A binder at this site faces a problem of mixed chemistry. Arginine, lysine and aspartate side chains lie beside hydrophobic and aromatic ones, on a surface built partly from helices and partly from loops. Covering the nonpolar groups releases ordered water, but covering a charge is costly unless it finds a partner. The target is a bacterial integrase catalytic domain-containing protein, and the binder is a helical minibinder of 89 residues.

Target sequence: METRLTVGHWEGDLINGAHGTGNLATEVERCTRFTLVGHTKTKEAPEVTRKMCALFKTLPPKARLSTTLDNGKEFAHHEDLALGAGIDVFFAHPYHSWERGTNENTNGLIRRLYPKKSSFAGIGKAELKRIDVFLNDRPRKCLGWSTPREKMTAFLGYAP

Starting binder sequence: MSIEEKTIKKVKKIMKEVPKLEKKYGKKGETVIYLEKLKEKYKKFWIVLDEAEEEAEKKGEELSEKFTKFNLELADEFYEKLKKAEKKI

Modelled complex:
Amino acid sequence: METRLTVGHWEGDLINGAHGTGNLATEVERCTRFTLVGHTKTKEAPEVTRKMCALFKTLPPKARLSTTLDNGKEFAHHEDLALGAGIDVFFAHPYHSWERGTNENTNGLIRRLYPKKSSFAGIGKAELKRIDVFLNDRPRKCLGWSTPREKMTAFLGYAP
Amino acid sequence: MSIEEKTIKKVKKIMKEVPKLEKKYGKKGETVIYLEKLKEKYKKFWIVLDEAEEEAEKKGEELSEKFTKFNLELADEFYEKLKKAEKKI
Repeated sequence: METRLTVGHWEGDLINGAHGTGNLATEVERCTRFTLVGHTKTKEAPEVTRKMCALFKTLPPKARLSTTLDNGKEFAHHEDLALGAGIDVFFAHPYHSWERGTNENTNGLIRRLYPKKSSFAGIGKAELKRIDVFLNDRPRKCLGWSTPREKMTAFLGYAP
Repeated sequence: MSIEEKTIKKVKKIMKEVPKLEKKYGKKGETVIYLEKLKEKYKKFWIVLDEAEEEAEKKGEELSEKFTKFNLELADEFYEKLKKAEKKI
């Protein structure tokens, strides 16, 4: 039986900044909307993979069961991601939308902070913390106005 | 009034309530109640912003970058007050 209460299933993405300024690697947990965000300088698969591994390693194994990626070239090293993060990796089928009504908001929220063509060159630790607060400590209508961090905290038993 | 003007008015009203909560509960050592009330206002703050975004989408309008920046700066300020209150518990 599949339930929407099972924490540990993520959707990964890479959001591009202005040309040559880097990217945001994101992983959004489907139940809680809790989001891991990191910065990459390039779209190269080894760098994106290492970043996503590092992000997932901030969580215990019970919270990182699977992630679903698109078929982008930046995810060509998915076997290294699976091994390095101890997580099952799935790929979305072309032209199949993954649950867009609940998940598409995260990219839209990031674009409110960083409109299209924004430079990501200046995204350091302080900026990543601001993004984390904006996404994870924002009450969300789809969560009954709880925050993603509160929902993940209820699962983990501590605030991530 | 525009979506942005209505929303800023509501947001400023919420922000004016925060010092009143601090005086009534925070400075009197009722820290748990203060945090609870502060969290309620933080939730209302985000409800107001989400409503503005929904209204803009319905009307096919875009909210300006100036509006977004203003409210994100207030959100940062509000969040810092929440964290400060949490440290006292």

All structures and outcomes here are computed by a structural model, so they are plausible predictions that no measurement has verified.

The binder meets the target with its second and third helices. The second carries Y42, K43, W46, I47, D50 and E54 along a target loop running from D137 to W145, while its E53 pairs with the target's R112. The third sets T68, L72, D76 and Y79 against the target's R112, F134, R130 and V133 respectively. Each trial edits the incumbent, the best design up to that point, and is judged against it.

## Trial 1: position 79

With Y to S at position 79, the binder is predicted to underperform the incumbent. On the third helix, the tyrosine lies against the target's V133 and D137 and hydrogen bonds to D137. Serine keeps a hydroxyl but holds it close to the backbone, and only grazes V133. A new contact between the binder's T68 and the target's L113 does not make up the difference. The position seems to need tyrosine's reach, although ring and hydrogen bond vanish together and their shares cannot be separated. Y79 stays.

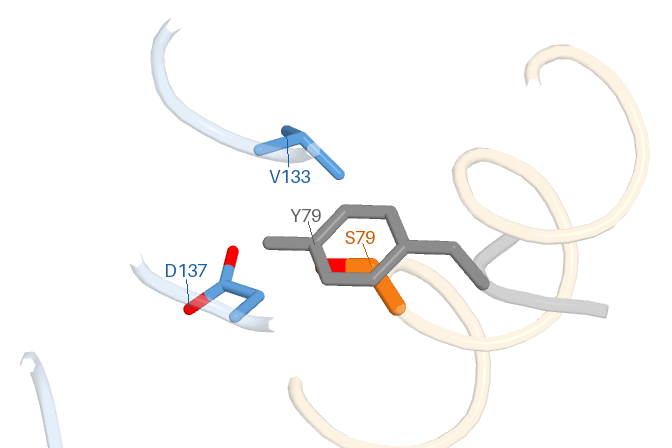
Y to S at position 79 beside the target's V133 and D137, with the old side chain gray, the new one orange and target residues blue. Throughout, dashed lines are the polar contacts of just the one model drawn; some don't hold up in repeat predictions, and the text doesn't count them.

## Trial 2: position 46

Under W to R at position 46, predicted binding to the target is far worse. The tryptophan, midway along the second helix, rests on the target's R138 and P139. Aromatic faces suit both partners, since they can stack with a guanidinium group or a proline ring. With arginine, the model finds no reliable placement for the binder. A plausible reason is that the edit removes the ring and brings a positive charge close to R138. W46 is retained.

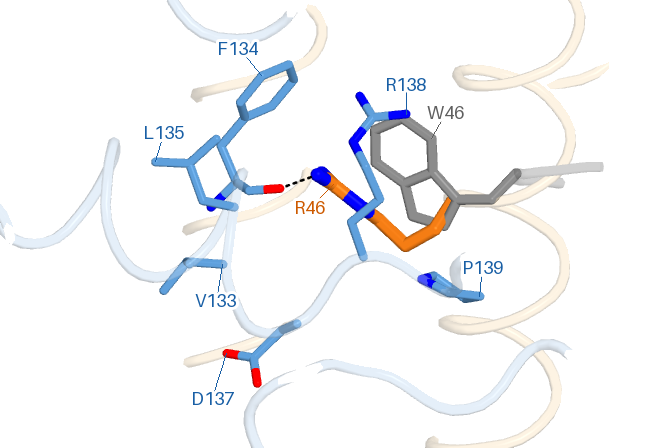
W to R at position 46, with the target's V133, F134, L135, D137, R138 and P139.

## Trial 3: position 43

Under K to F at position 43, the computed affinity moves sharply downward. The lysine, on the second helix, lies against the target's W145, where its methylene chain can cover the indole while its charged tip stays wet. Phenylalanine might look a natural partner for tryptophan, yet the variant has no dependable bound arrangement. A rigid ring may fit poorly where a flexible chain can adapt, or the positive charge may matter. The incumbent keeps K43.

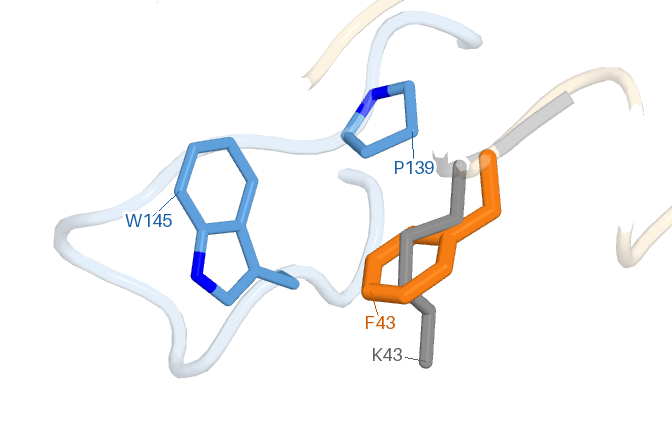
K to F at position 43, near the target's P139 and W145.

## Trial 4: position 42

Y to F at position 42 weakens predicted binding. This tyrosine of the second helix hydrogen bonds to the backbone of the target's D137 and leans on P139. Phenylalanine differs only in lacking the hydroxyl, but it loses both interactions and merely brushes D137. The hydroxyl probably does double duty, satisfying a backbone group of the loop and holding the ring against the proline. Y42 remains.

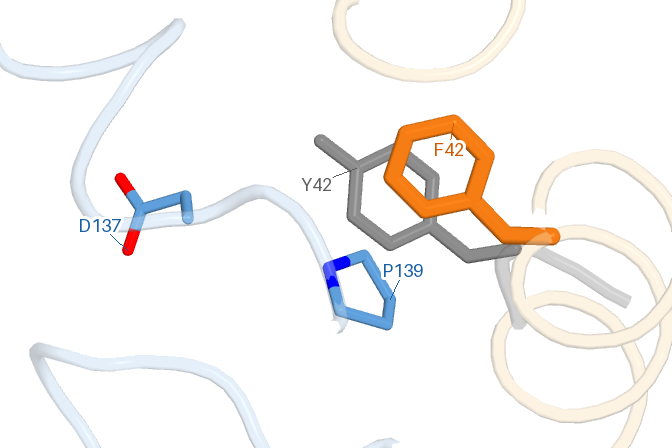
Y to F at position 42, with the target's D137 and P139.

## Trial 5: position 50

D to Q at position 50 is likely an improvement. The aspartate, on the second helix, touches the target's W145. Glutamine keeps that contact and also reaches the target's K141. It is a methylene longer and uncharged, so it should be cheaper to shield from water beside an indole, and it generally suits a helix better. Giving up a negative charge near a lysine may cost little because the binder's E54 already pairs with K141. Q50 joins the incumbent.

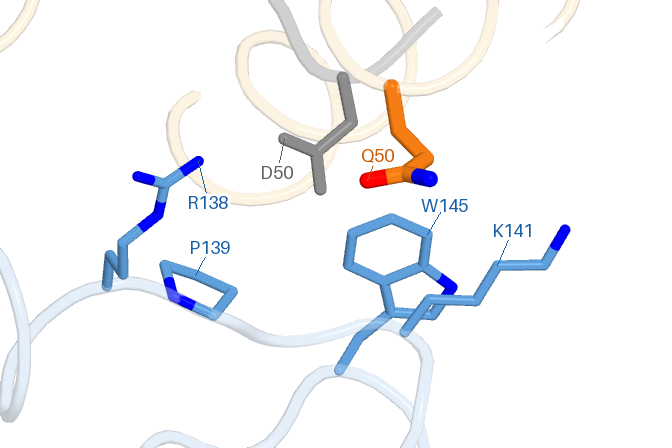
D to Q at position 50, among the target's R138, P139, K141 and W145.

## Trial 6: position 65

The variant with E to F at position 65, set against the incumbent, is modelled as a weaker binder. The glutamate sits on the third helix and has no lasting contact with the target. Phenylalanine reaches the target's P115, so the design gains a contact and still fares worse. The contacts do not explain this, though a large nonpolar ring at the rim might remain awkwardly exposed. E65 stays.

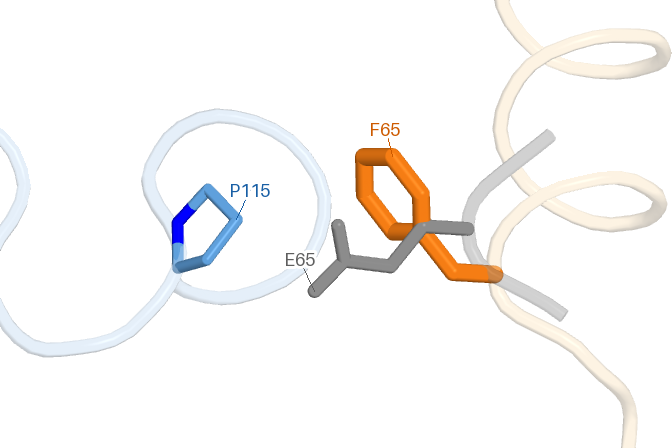
E to F at position 65, next to the target's P115.

## Trial 7: position 43

With K to R at position 43, the binder is expected to perform much like the incumbent. Arginine lies against the target's W145 just as lysine does. Both offer a long, flexible chain ending in a positive charge, and the phenylalanine of trial 3 offers neither feature. The position appears to accept this class of side chain without caring which basic group ends it. With no clear gain, K43 is kept.

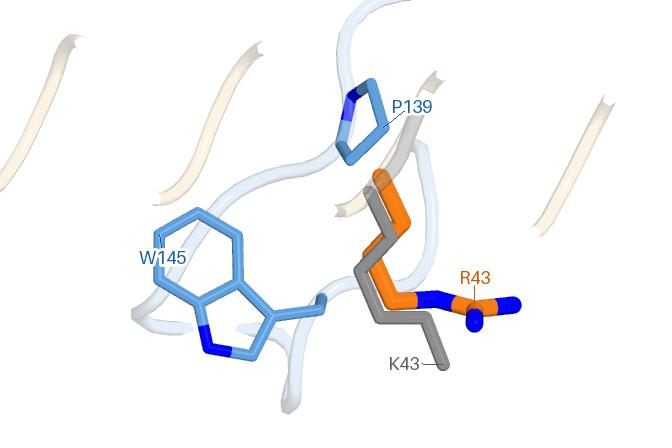
K to R at position 43, with the target's P139 and W145.

## Trial 8: position 47

Under I to P at position 47, modelled binding is much worse. The isoleucine supplies a branched hydrocarbon surface to the target's W145, and with proline the model cannot settle on a complex. Proline lacks the amide hydrogen that a helix needs and tends to kink the backbone. The loss may therefore reflect damage to the second helix as much as the missing contact, and it says little about other side chains here. I47 is retained.

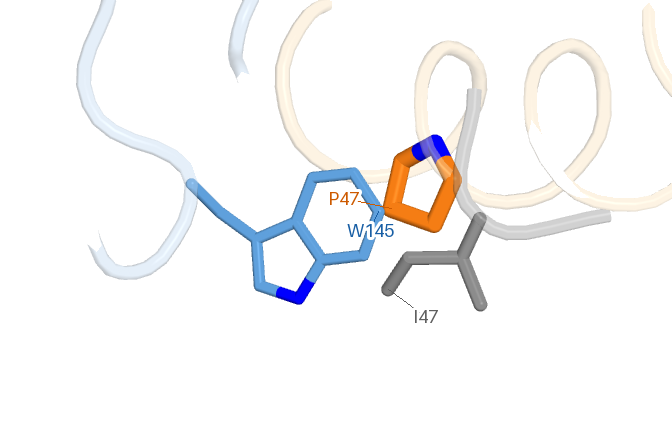
I to P at position 47, beside the target's W145.

## Trial 9: position 42

Under Y to P at position 42, the predicted affinity falls steeply. In the incumbent the tyrosine rests against the target's P139, whereas the proline variant cannot be placed on the target with any certainty. Phenylalanine, which keeps the ring, was less damaging in trial 4. Proline removes both ring and hydroxyl and probably distorts the second helix as well. Y42 stays.

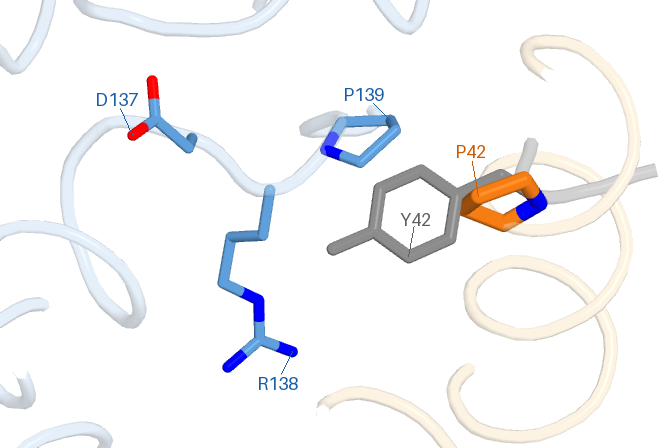
Y to P at position 42, with the variant laid onto the earlier design's pose near the target's D137, R138 and P139.

## Trial 10: position 72

L to A at position 72 greatly weakens computed binding. From the third helix, leucine reaches the target's F134 and R112, while alanine keeps no consistent contact. Alanine is an excellent helix former, so a disturbed backbone is an unlikely cause. More probably, its methyl group is too small to cover this patch, and a hydrophobic anchor is lost. The incumbent keeps L72.

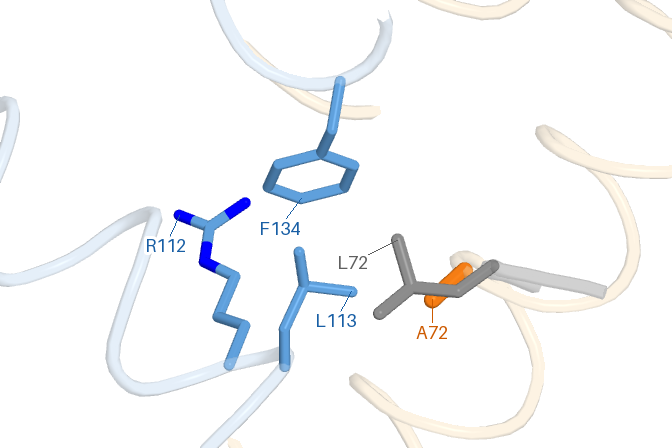
L to A at position 72, facing the target's R112, L113 and F134.

## Trial 11: position 46

W to D at position 46 is likely a major setback. The tryptophan's contacts with the target's R138 and P139 give way to a complex too uncertain to interpret. Aspartate could in principle pair with R138, but it is short, strongly hydrated and has no broad face to offer P139. Since both charges have now fared badly here, the missing aromatic surface is a simpler explanation than repulsion alone. W46 remains.

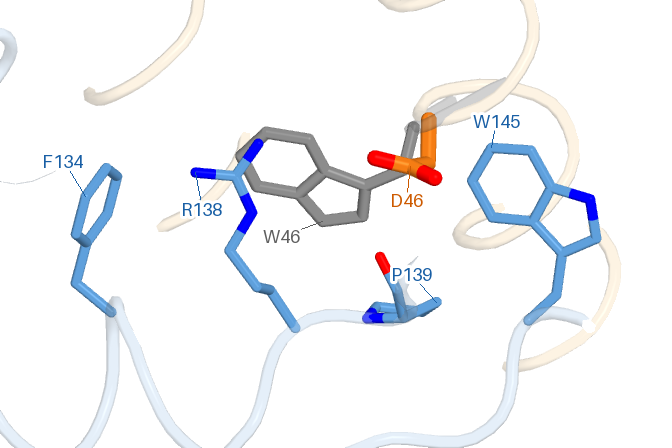
W to D at position 46, with the variant laid onto the earlier design's pose beside the target's F134, R138, P139 and W145.

## Trial 12: position 65

The variant with E to L at position 65 is predicted to be a roughly equivalent binder to the incumbent. Where glutamate has no stable partner, leucine just skims the target's P115. Elsewhere, the binder's E53 gains a salt bridge to the target's R138, and its L72 meets the target's L113, without net benefit. Leucine is tolerated where the larger phenylalanine was not, but neither suggests much to gain from nonpolar contact with P115. E65 is kept.

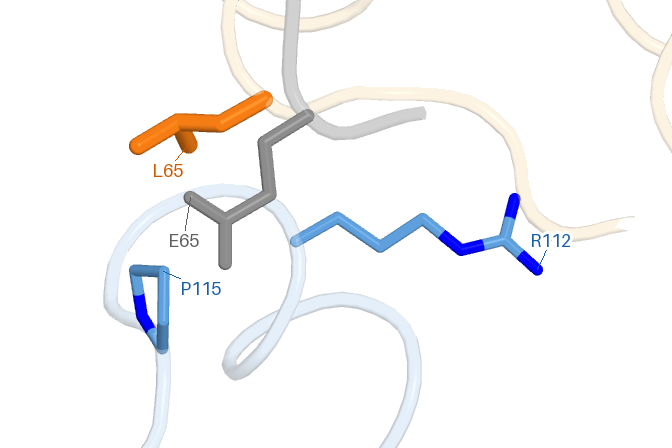
E to L at position 65, with the target's R112 and P115.

## Trial 13: position 46

With W to P at position 46, the binder is computed to underperform the incumbent by a wide margin. The indole that covers the target's R138 and P139 is gone, and no trustworthy binding geometry emerges. Proline's small, saturated ring is a poor substitute for an aromatic face, and it probably also bends the second helix in the middle of its contact surface. W46 stays.

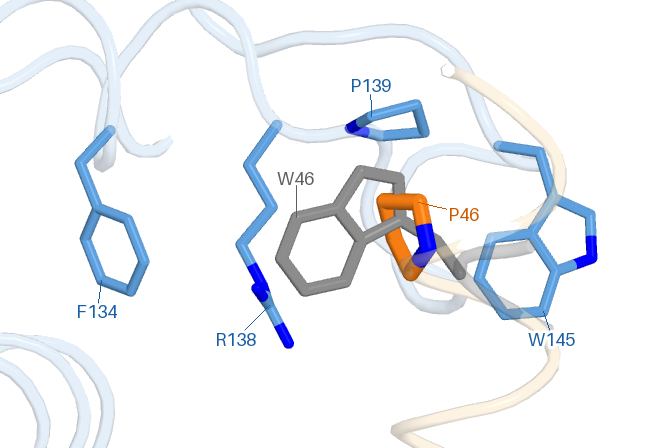
W to P at position 46, near the target's F134, R138, P139 and W145.

## Trial 14: position 46

Under W to Y at position 46, predicted binding is better. Tyrosine rests on the target's R138 and P139 as tryptophan does, and the binder's L72 now also meets the target's L113. Unlike arginine, aspartate and proline, tyrosine preserves the aromatic face. Its smaller ring may let the binder seat more closely, although the same L113 contact appeared in trial 12 without a gain and cannot alone account for this one. Y46 is carried forward alongside Q50.

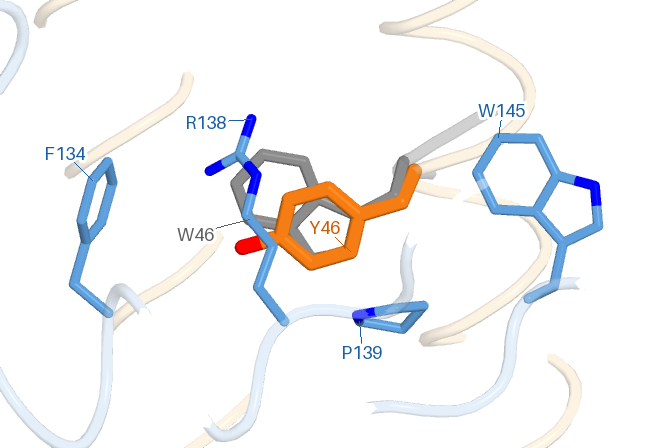
W to Y at position 46, with the target's F134, R138, P139 and W145.

## Trial 15: position 76

Under D to E at position 76, the modelled affinity moves upward. Both acids form a salt bridge from the third helix to the target's R130, so the list of partners does not explain the gain. Glutamate's extra methylene may let the pair meet with less strain, and glutamate is also the better helix former. E76 enters the incumbent.

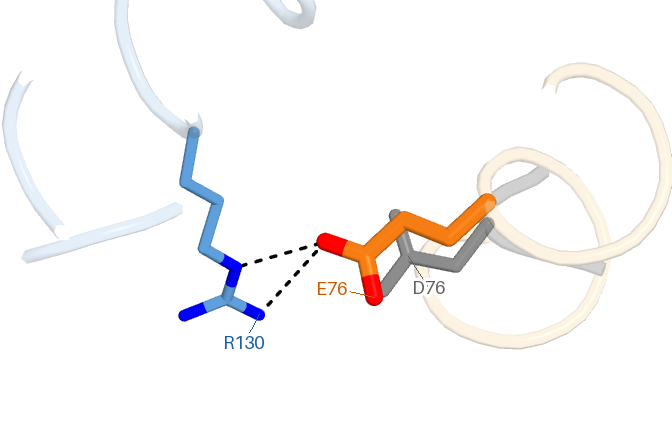
D to E at position 76, opposite the target's R130.

## The final design and what the target wants

The best design combines W to Y at position 46, D to Q at position 50 and D to E at position 76. It is predicted to bind far better than the starting design, and its interface is modelled with confidence.

Final binder sequence: MSIEEKTIKKVKKIMKEVPKLEKKYGKKGETVIYLEKLKEKYKKFYIVLQEAEEEAEKKGEELSEKFTKFNLELAEEFYEKLKKAEKKI

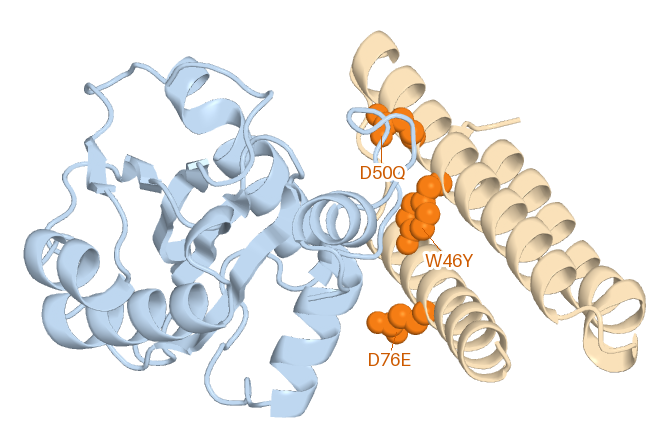
The whole final complex, with the target pale blue, the binder pale orange and the side chains that differ from the start as orange spheres.

Along the second helix, the predictions favor an aromatic ring at position 46 over the target's R138 and P139, with tyrosine ahead of tryptophan. They favor tyrosine at position 42, where the hydroxyl can reach the backbone of the target's D137. Around the target's W145, they support a flexible basic residue at position 43, the existing isoleucine at 47 and glutamine over aspartate at 50.

Along the third helix, they favor leucine's hydrophobic bulk at position 72 against the target's L113 and F134, glutamate at 76 for R130, and tyrosine at 79 for V133 and D137. The binder's E53 and E54 form salt bridges with the target's R112 and K141, and its T68 touches R112, but these positions remain untested.

The predictions argue against proline in the second helix, a charge at position 46, phenylalanine at 42, 43 or 65, and small side chains at 72 or 79. They favor a binder that covers the target's nonpolar and flat groups with well-fitted side chains while offering acids to the basic residues around them.